# A minibinder against a Halanaerobium reductase

An asparagine stood out at this site on 3-oxoacyl-[acyl-carrier protein] reductase from Halanaerobium: a polar residue on an accessible strand, among isoleucines and valines. Beside that strand lay a largely hydrophobic helical surface.

The target sequence, possibly one domain of the enzyme: MDLKIKGNSAIVTASSSGLGKAAAAALVKEGVNVVINGRDQQKLDSALKELNELNGGRVISCQGDITKKEDIKRLVKTAVDNFGRLDHLVTSAGGPPAKSFLETTEADWYDSYELLVMSVVRLIKESVEFLKKDGGGTIVNIT

The starting minibinder, 82 residues long: GEDVVAYSLDEFEEALEEAAETGRISRVTLDEPDMSPEEVYEAAQAYAVLLAAMDPEGGRYLVAGRIDKDGRMTASVERLRN

Predicted starting complex, target first:
Amino acid sequence: MDLKIKGNSAIVTASSSGLGKAAAAALVKEGVNVVINGRDQQKLDSALKELNELNGGRVISCQGDITKKEDIKRLVKTAVDNFGRLDHLVTSAGGPPAKSFLETTEADWYDSYELLVMSVVRLIKESVEFLKKDGGGTIVNIT
Amino acid sequence: GEDVVAYSLDEFEEALEEAAETGRISRVTLDEPDMSPEEVYEAAQAYAVLLAAMDPEGGRYLVAGRIDKDGRMTASVERLRN
Repeated sequence: MDLKIKGNSAIVTASSSGLGKAAAAALVKEGVNVVINGRDQQKLDSALKELNELNGGRVISCQGDITKKEDIKRLVKTAVDNFGRLDHLVTSAGGPPAKSFLETTEADWYDSYELLVMSVVRLIKESVEFLKKDGGGTIVNIT
Repeated sequence: GEDVVAYSLDEFEEALEEAAETGRISRVTLDEPDMSPEEVYEAAQAYAVLLAAMDPEGGRYLVAGRIDKDGRMTASVERLRN
């Protein structure tokens, strides 16, 4: 997607490695300022260095667990305080547990819902007042 | 395939079922103005997770939300092709 998004601001969750890091890199190359997120500070520091070597938007990190409400609040505050706006949420989530259907417990499904659905719902709730500014905002998730 | 806009949660569910059964619908958008932004997204995301769990080919699903200047959200579900 090659919209006029230079100077916009985004949060990319679970972005210290893998698909989330790749999404962050793509946004940075378009001139978007990005907050990357993950639970592992060492992986975040490595990703931060790598992403800031791209000629593009500015990257900062916010360590946190997106299943925790206070971490979500801090994540949104980090984006707004440092970039002055929030235009995009990119949420990186796996699918259901990697187990077969018969091996997947009820608890596994509740954990998946908390991580894959409620984490993004809470993030949107904390972000709506910022996302609606500047012509509106977008949320993208791949399951 | 077709893109379908559903104006209620019931229509959204029906359209997603039709998409899964027939393959004729590629993208379904929920546009219900009486639902809050988080309710619209939750519905779309929850259905996408269920569709992914039941997908016999292991397909992935894109959920895309848009929030306008008035804070109203629409959200869509689309199966990604390989």

The asparagine was target Asn141. The binder's third strand paired with the target strand, Tyr61, Val63, Gly65 and Ile67 making backbone hydrogen bonds to target Thr143, Asn141, Ile139 and Gly137, respectively. The binder's second helix lay across the helical surface.

Each candidate was made from the incumbent, the best design up to that point, and compared with it. All structures and binding changes came from a computational model assessing predicted interfaces, and none was measured.

## The paired strand

The first candidate changed binder valine 63 to phenylalanine and was predicted to leave binding about the same. The ring reached target Ile139 while the backbone bond to Asn141 held. However, binder Tyr41 lost Ile139 and engaged the target helix more, while Gln45 lost its hold on that helix. Contacts seemed merely to have been redistributed, and valine stayed.

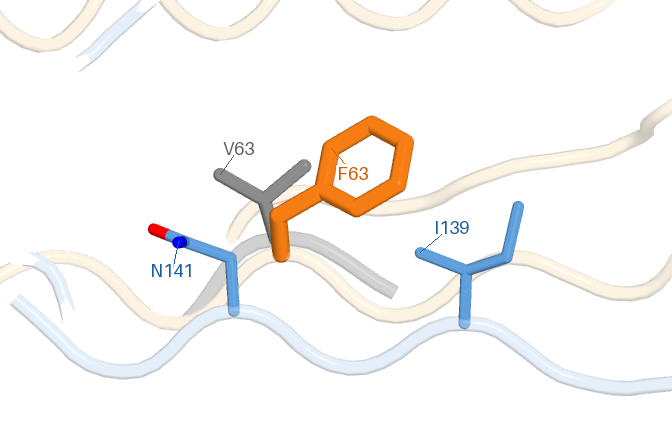
Valine 63 to phenylalanine beside target Ile139 and Asn141, with the old side chain gray, the new one orange and target residues blue. Dashes in these pictures mark polar contacts in a single prediction; the text follows the consensus of the predictions, so the two can differ.

Changing isoleucine 67 to glutamate together with glycine 71 to tyrosine, on the binder's fourth strand, was predicted to impair binding severely. Ile67 had nestled against target Leu131, Lys132 and Ile139, whereas Gly71 had only grazed Lys132. The candidate could not be placed reliably and was dropped. A charge in that hydrophobic patch was a plausible cause, but so was the bulk of the tyrosine.

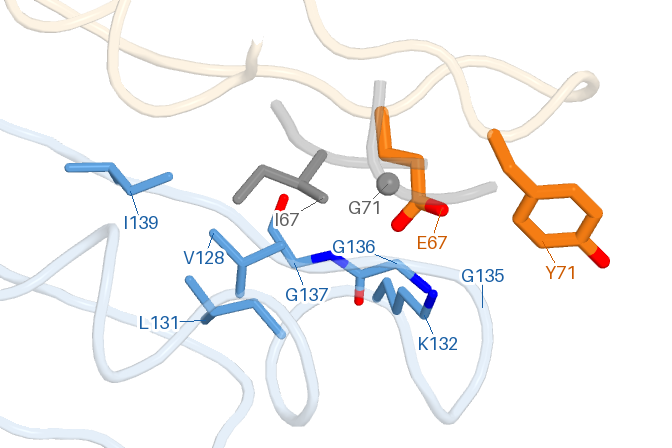
Isoleucine 67 to glutamate and glycine 71 to tyrosine, laid onto the earlier design's pose near target Leu131, Lys132, Gly137 and Ile139.

## The helical face and its neighbors

On the binder's second helix, glutamate 38 to glutamine was predicted to diminish binding. Glutamate had lightly touched target Val121 and Lys125, and glutamine brushed only Val121. Losing an attraction to the lysine may have mattered, although binder Met73 also slipped off target Ile124. The incumbent stood.

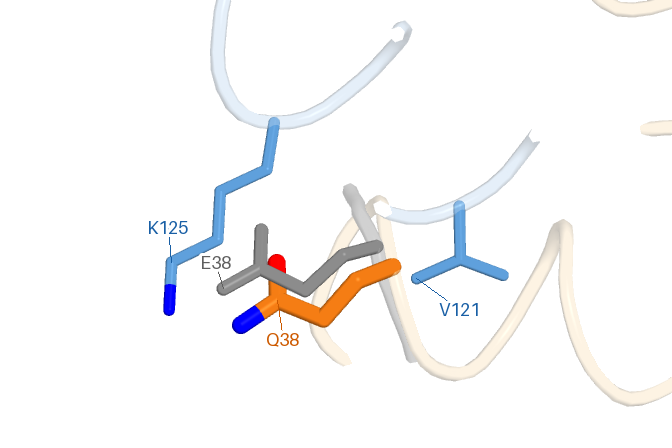
Glutamate 38 to glutamine near target Val121 and Lys125.

With tyrosine 41 to phenylalanine, a turn along the same helix, the modelled interface improved. Both rings rested on target Val120, Ile124 and Ile139, so the likely benefit was removing a hydroxyl from greasy surroundings, where it is costly to strip of water. Binder Glu38 also settled against target Lys125, and Met73 reached Ile139. This candidate became the incumbent.

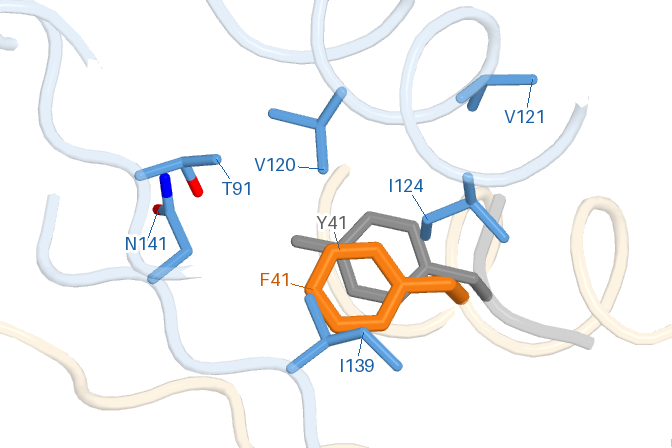
Tyrosine 41 to phenylalanine among target Val120, Val121, Ile124, Ile139 and Asn141.

The modelled interface deteriorated when methionine 73, on the binder's fourth strand, was changed to valine. The long, flexible methionine had extended to target Ile124 and Ile139, but valine made no lasting contact. Hydrophobicity without reach was apparently insufficient, and methionine was retained.

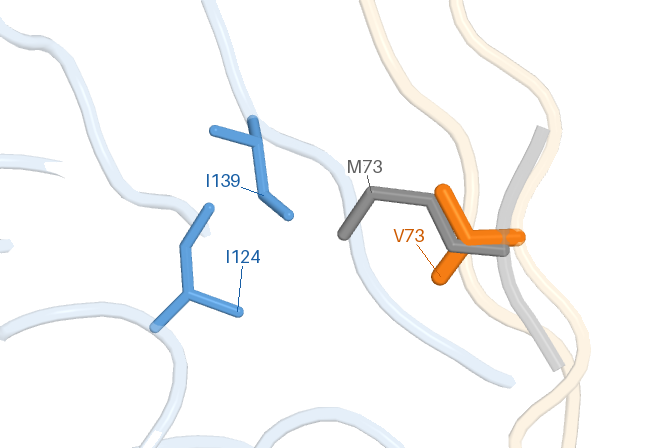
Methionine 73 to valine opposite target Ile124 and Ile139.

Back on the binder helix, glutamine 45 to serine was predicted to impair binding. Glutamine had hydrogen-bonded to both the backbone of target Leu116 and to Asn141, bridging helix and strand. Serine kept only the contact with Val117, presumably being too short to span the gap. Gln45 remained.

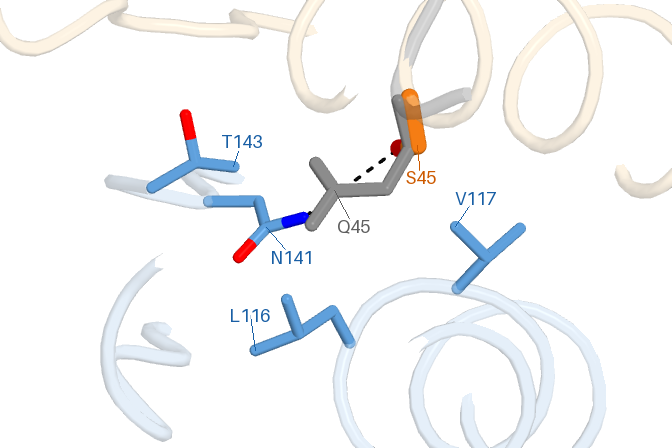
Glutamine 45 to serine with target Leu116, Val117, Asn141 and Thr143.

## Side chains along the strand pair

Binder leucine 62 to methionine made little difference to predicted binding. Leucine had skimmed target Val140, Asn141 and Ile142, and methionine sat more closely against Val140 and Ile142. The closer fit brought no evident advantage, so the incumbent was kept.

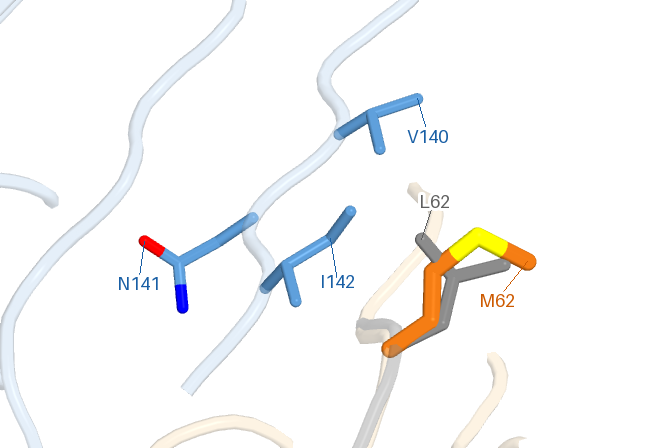
Leucine 62 to methionine alongside target Val140, Asn141 and Ile142.

Reversing a binder charge, arginine 66 to glutamate, left the modelled interface about as good as before. Arginine had only brushed target Gly135, Gly137 and Thr138, and glutamate brushed the latter two. With no charged partner among them, the sign probably mattered little. The replacement was not adopted.

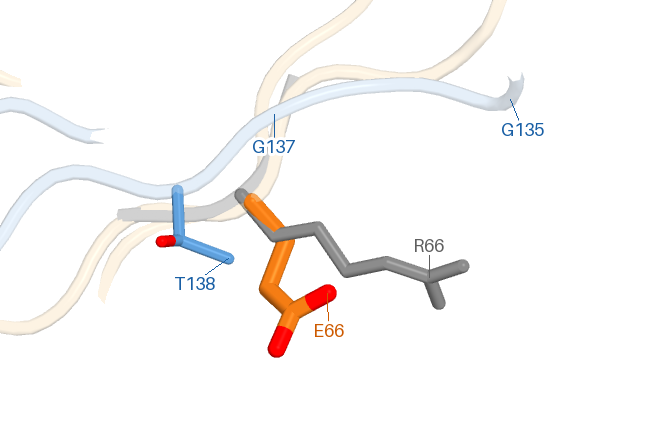
Arginine 66 to glutamate near target Gly135, Gly137 and Thr138.

The next candidate combined glycine 65 to histidine with arginine 66 to serine and was predicted to diminish binding sharply. His65 kept the backbone bond to target Ile139 and leaned on that residue, but binder Phe41 and Met73 both lost contact with it. Ser66 just grazed target Gly137. A polar ring may have disrupted the hydrophobic cluster, though neither replacement was tested alone. Both were discarded.

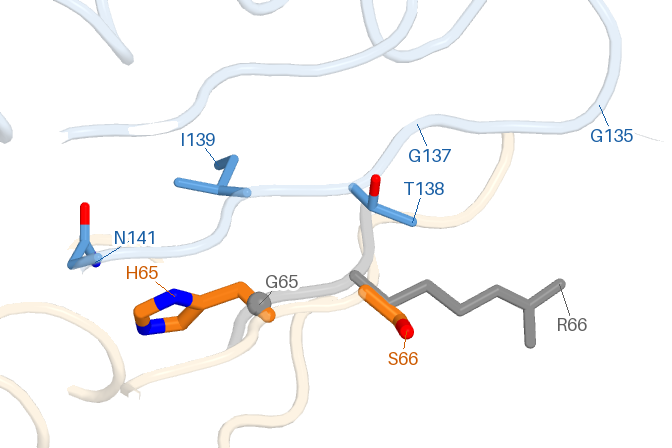
Glycine 65 to histidine and arginine 66 to serine along target Gly137, Thr138, Ile139 and Asn141.

Valine 63 to threonine was predicted to boost binding. Like valine, threonine paired with target Asn141 through the backbone, and the one new contact was a hydrogen bond from binder Gln45 to target Thr143. Threonine preserves the branched shape that suits a strand, and its hydroxyl perhaps fitted this polar corner better. Thr63 joined Phe41 in the incumbent.

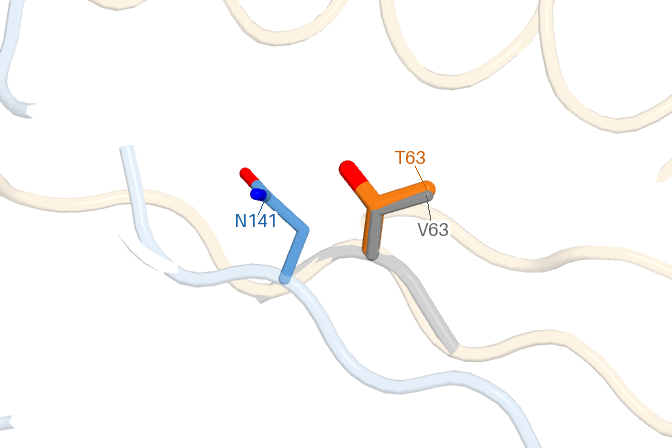
Valine 63 to threonine across from target Asn141.

When binder leucine 62 was changed to tyrosine, the modelled interface deteriorated markedly. The ring lay against target Val140, where leucine had made glancing contacts from Val140 to Ile142. Binder Tyr61 gained a backbone hydrogen bond to target Thr143, while Gln45 lost its bond to that residue. The ring may have disturbed the neighboring strand pairing, and leucine stayed.

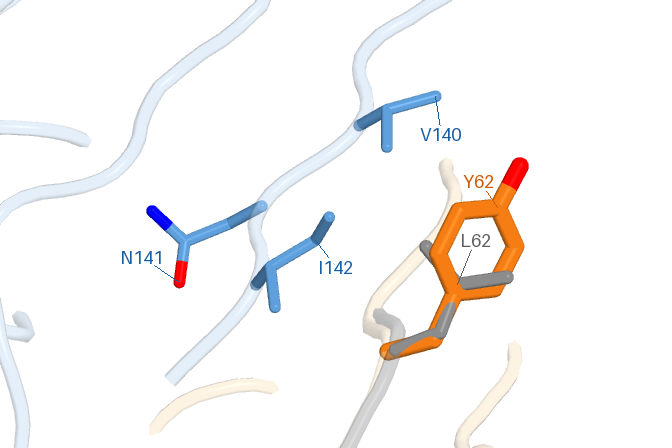
Leucine 62 to tyrosine beside target Val140, Asn141 and Ile142.

## Along the binder's second helix

Alanine 46 to serine was predicted to leave binding essentially unchanged. Either small side chain only just reached target Tyr113 and Val117, and the hydroxyl found no partner on the target. The incumbent kept its alanine.

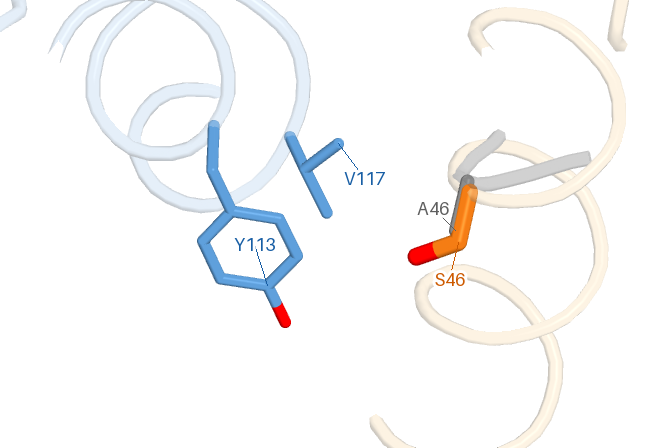
Alanine 46 to serine near target Tyr113 and Val117.

Together, glutamate 38 to threonine and glutamine 45 to phenylalanine were predicted to impair binding greatly. Thr38 pressed against target Ile124 and Lys125, and Phe45 against Val117, Val120, Asn141 and Thr143. Yet the glutamine's hydrogen bonds were gone, and binder Pro37, Ala52 and Met73 each lost contact with a target partner. Losing the polar bridge fitted the earlier serine result, but the charge at 38 had gone too, so the blame could not be divided. Neither replacement was kept.

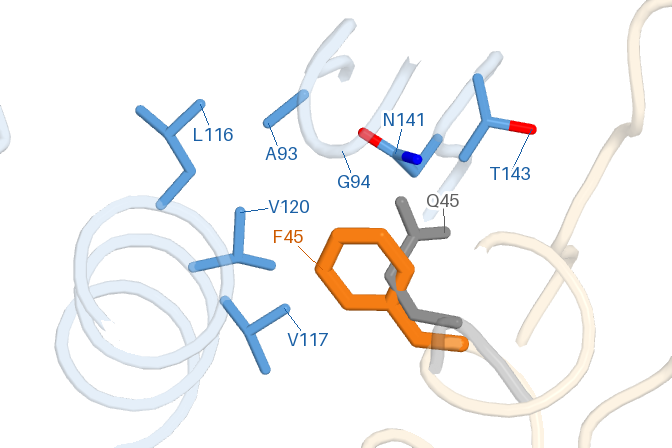
Glutamine 45 to phenylalanine among target Leu116, Val117, Val120, Asn141 and Thr143.

Predicted binding held steady with glutamate 38 to aspartate. The shorter acid rested against target Lys125, which glutamate had touched only lightly in this incumbent. Set beside the glutamine result, this suggested that charge counted for more than length here. Glu38 stayed.

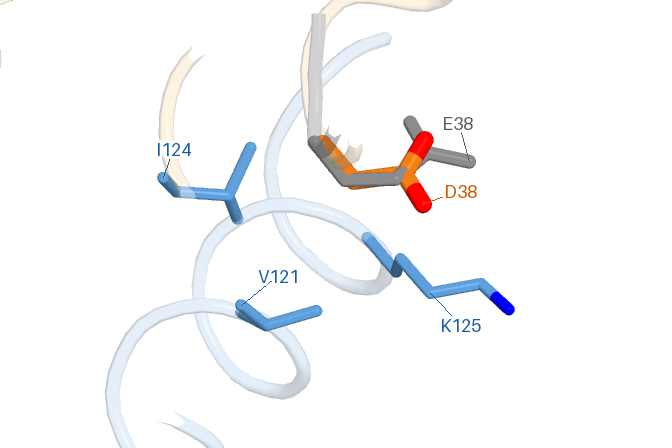
Glutamate 38 to aspartate near target Val121, Ile124 and Lys125.

Farther along the helix, alanine 53 to lysine had no appreciable effect on predicted binding. Lysine retained alanine's contacts with target Pro96 and Trp109, added Phe101 and Thr104, and hydrogen-bonded to Thr104 and the backbones of Pro97 and Lys99. The cost of immobilizing and dehydrating a flexible, charged chain may have cancelled those gains. It was not carried forward.

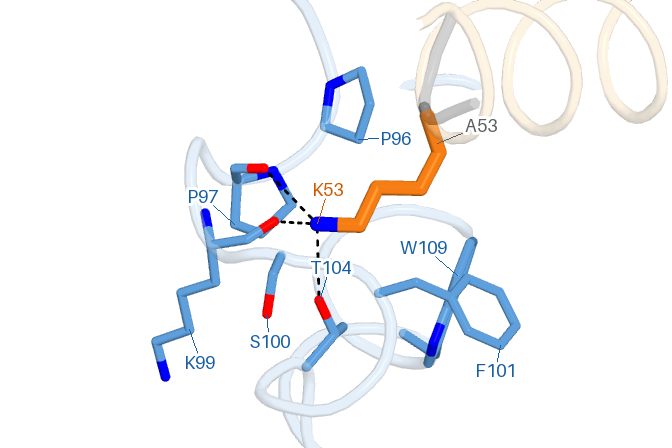
Alanine 53 to lysine with target Pro96, Pro97, Lys99, Phe101, Thr104 and Trp109.

## Around target Val140 and Ile139

Binder leucine 62 to phenylalanine was predicted to diminish binding steeply and was set aside. Like tyrosine, it exchanged leucine's light contacts for a seat on target Val140. Since methionine had been tolerated, the rigid ring seemed the problem, more than tyrosine's hydroxyl. The contacts themselves did not explain so large a penalty.

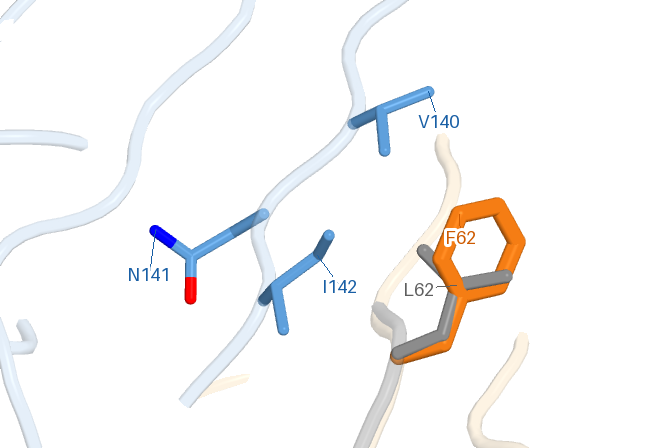
Leucine 62 to phenylalanine alongside target Val140, Asn141 and Ile142.

Pairing alanine 46 to serine with glycine 65 to isoleucine was predicted to improve binding, and both entered the incumbent. Ser46 still only grazed target Tyr113 and Val117, while Ile65 kept the backbone bond to Ile139 and added side-chain packing against it. Nearby contacts shifted, with binder Phe41 gaining target Asn141, Ile67 losing Leu131 and Met73 losing Ile124. Because Ser46 alone had been neutral in the same background, the gain probably came from isoleucine, a strand-favoring residue offering a hydrophobic surface where glycine had none.

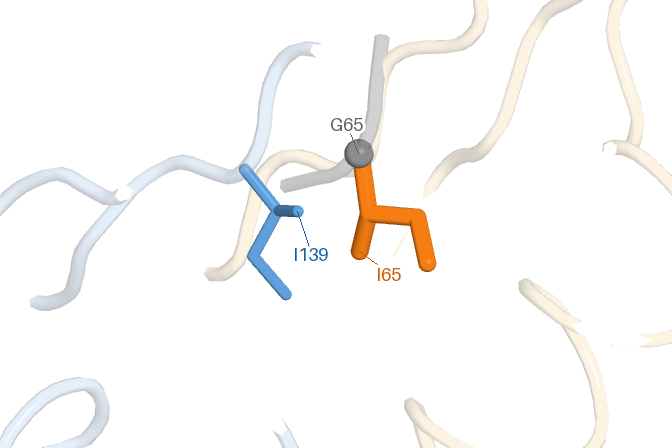
Glycine 65 to isoleucine opposite target Ile139.

## The interface as a whole

That candidate was the best overall, carrying Phe41, Ser46, Thr63 and Ile65. Its interface was modelled with confidence, and it was predicted to bind far better than the starting design.

Its sequence: GEDVVAYSLDEFEEALEEAAETGRISRVTLDEPDMSPEEVFEAAQSYAVLLAAMDPEGGRYLTAIRIDKDGRMTASVERLRN

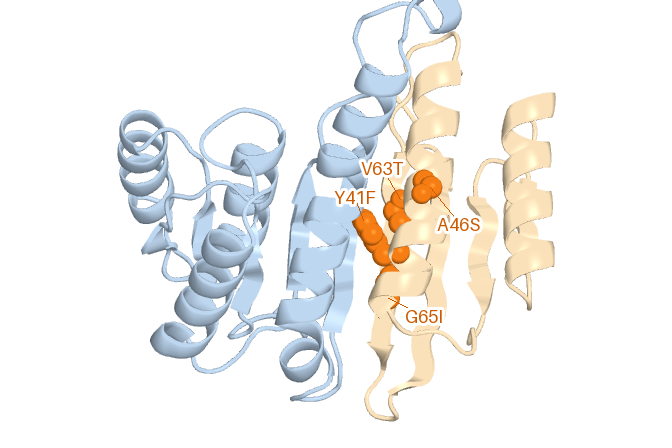
The whole final complex, with the target pale blue, the binder pale orange and side chains that differ from the start as orange spheres.

The predictions favored a binder that paired with the target strand through the backbones of positions 61, 63, 65 and 67 while covering the hydrophobic surface beside it. Around target Val120, Ile124 and Ile139, they preferred phenylalanine over tyrosine at binder position 41 and isoleucine at 65. Methionine was preferred to the shorter valine at 73, and isoleucine remained at 67.

Near target Asn141 the preference was polar: glutamine at binder position 45, long enough to hydrogen-bond to both helix and strand, and threonine at 63. An acidic side chain suited position 38, near target Lys125, and leucine or methionine suited 62. The single replacements at 46, 53 and 66 made little difference, even when they added contacts.

The predictions disfavored aromatic rings at 62, loss of the charge at 38 and loss of the bridge at 45. More tentatively, since each came with a second replacement, they disfavored histidine at 65 and glutamate at 67, both polar side chains at positions facing the hydrophobic patch around target Ile139.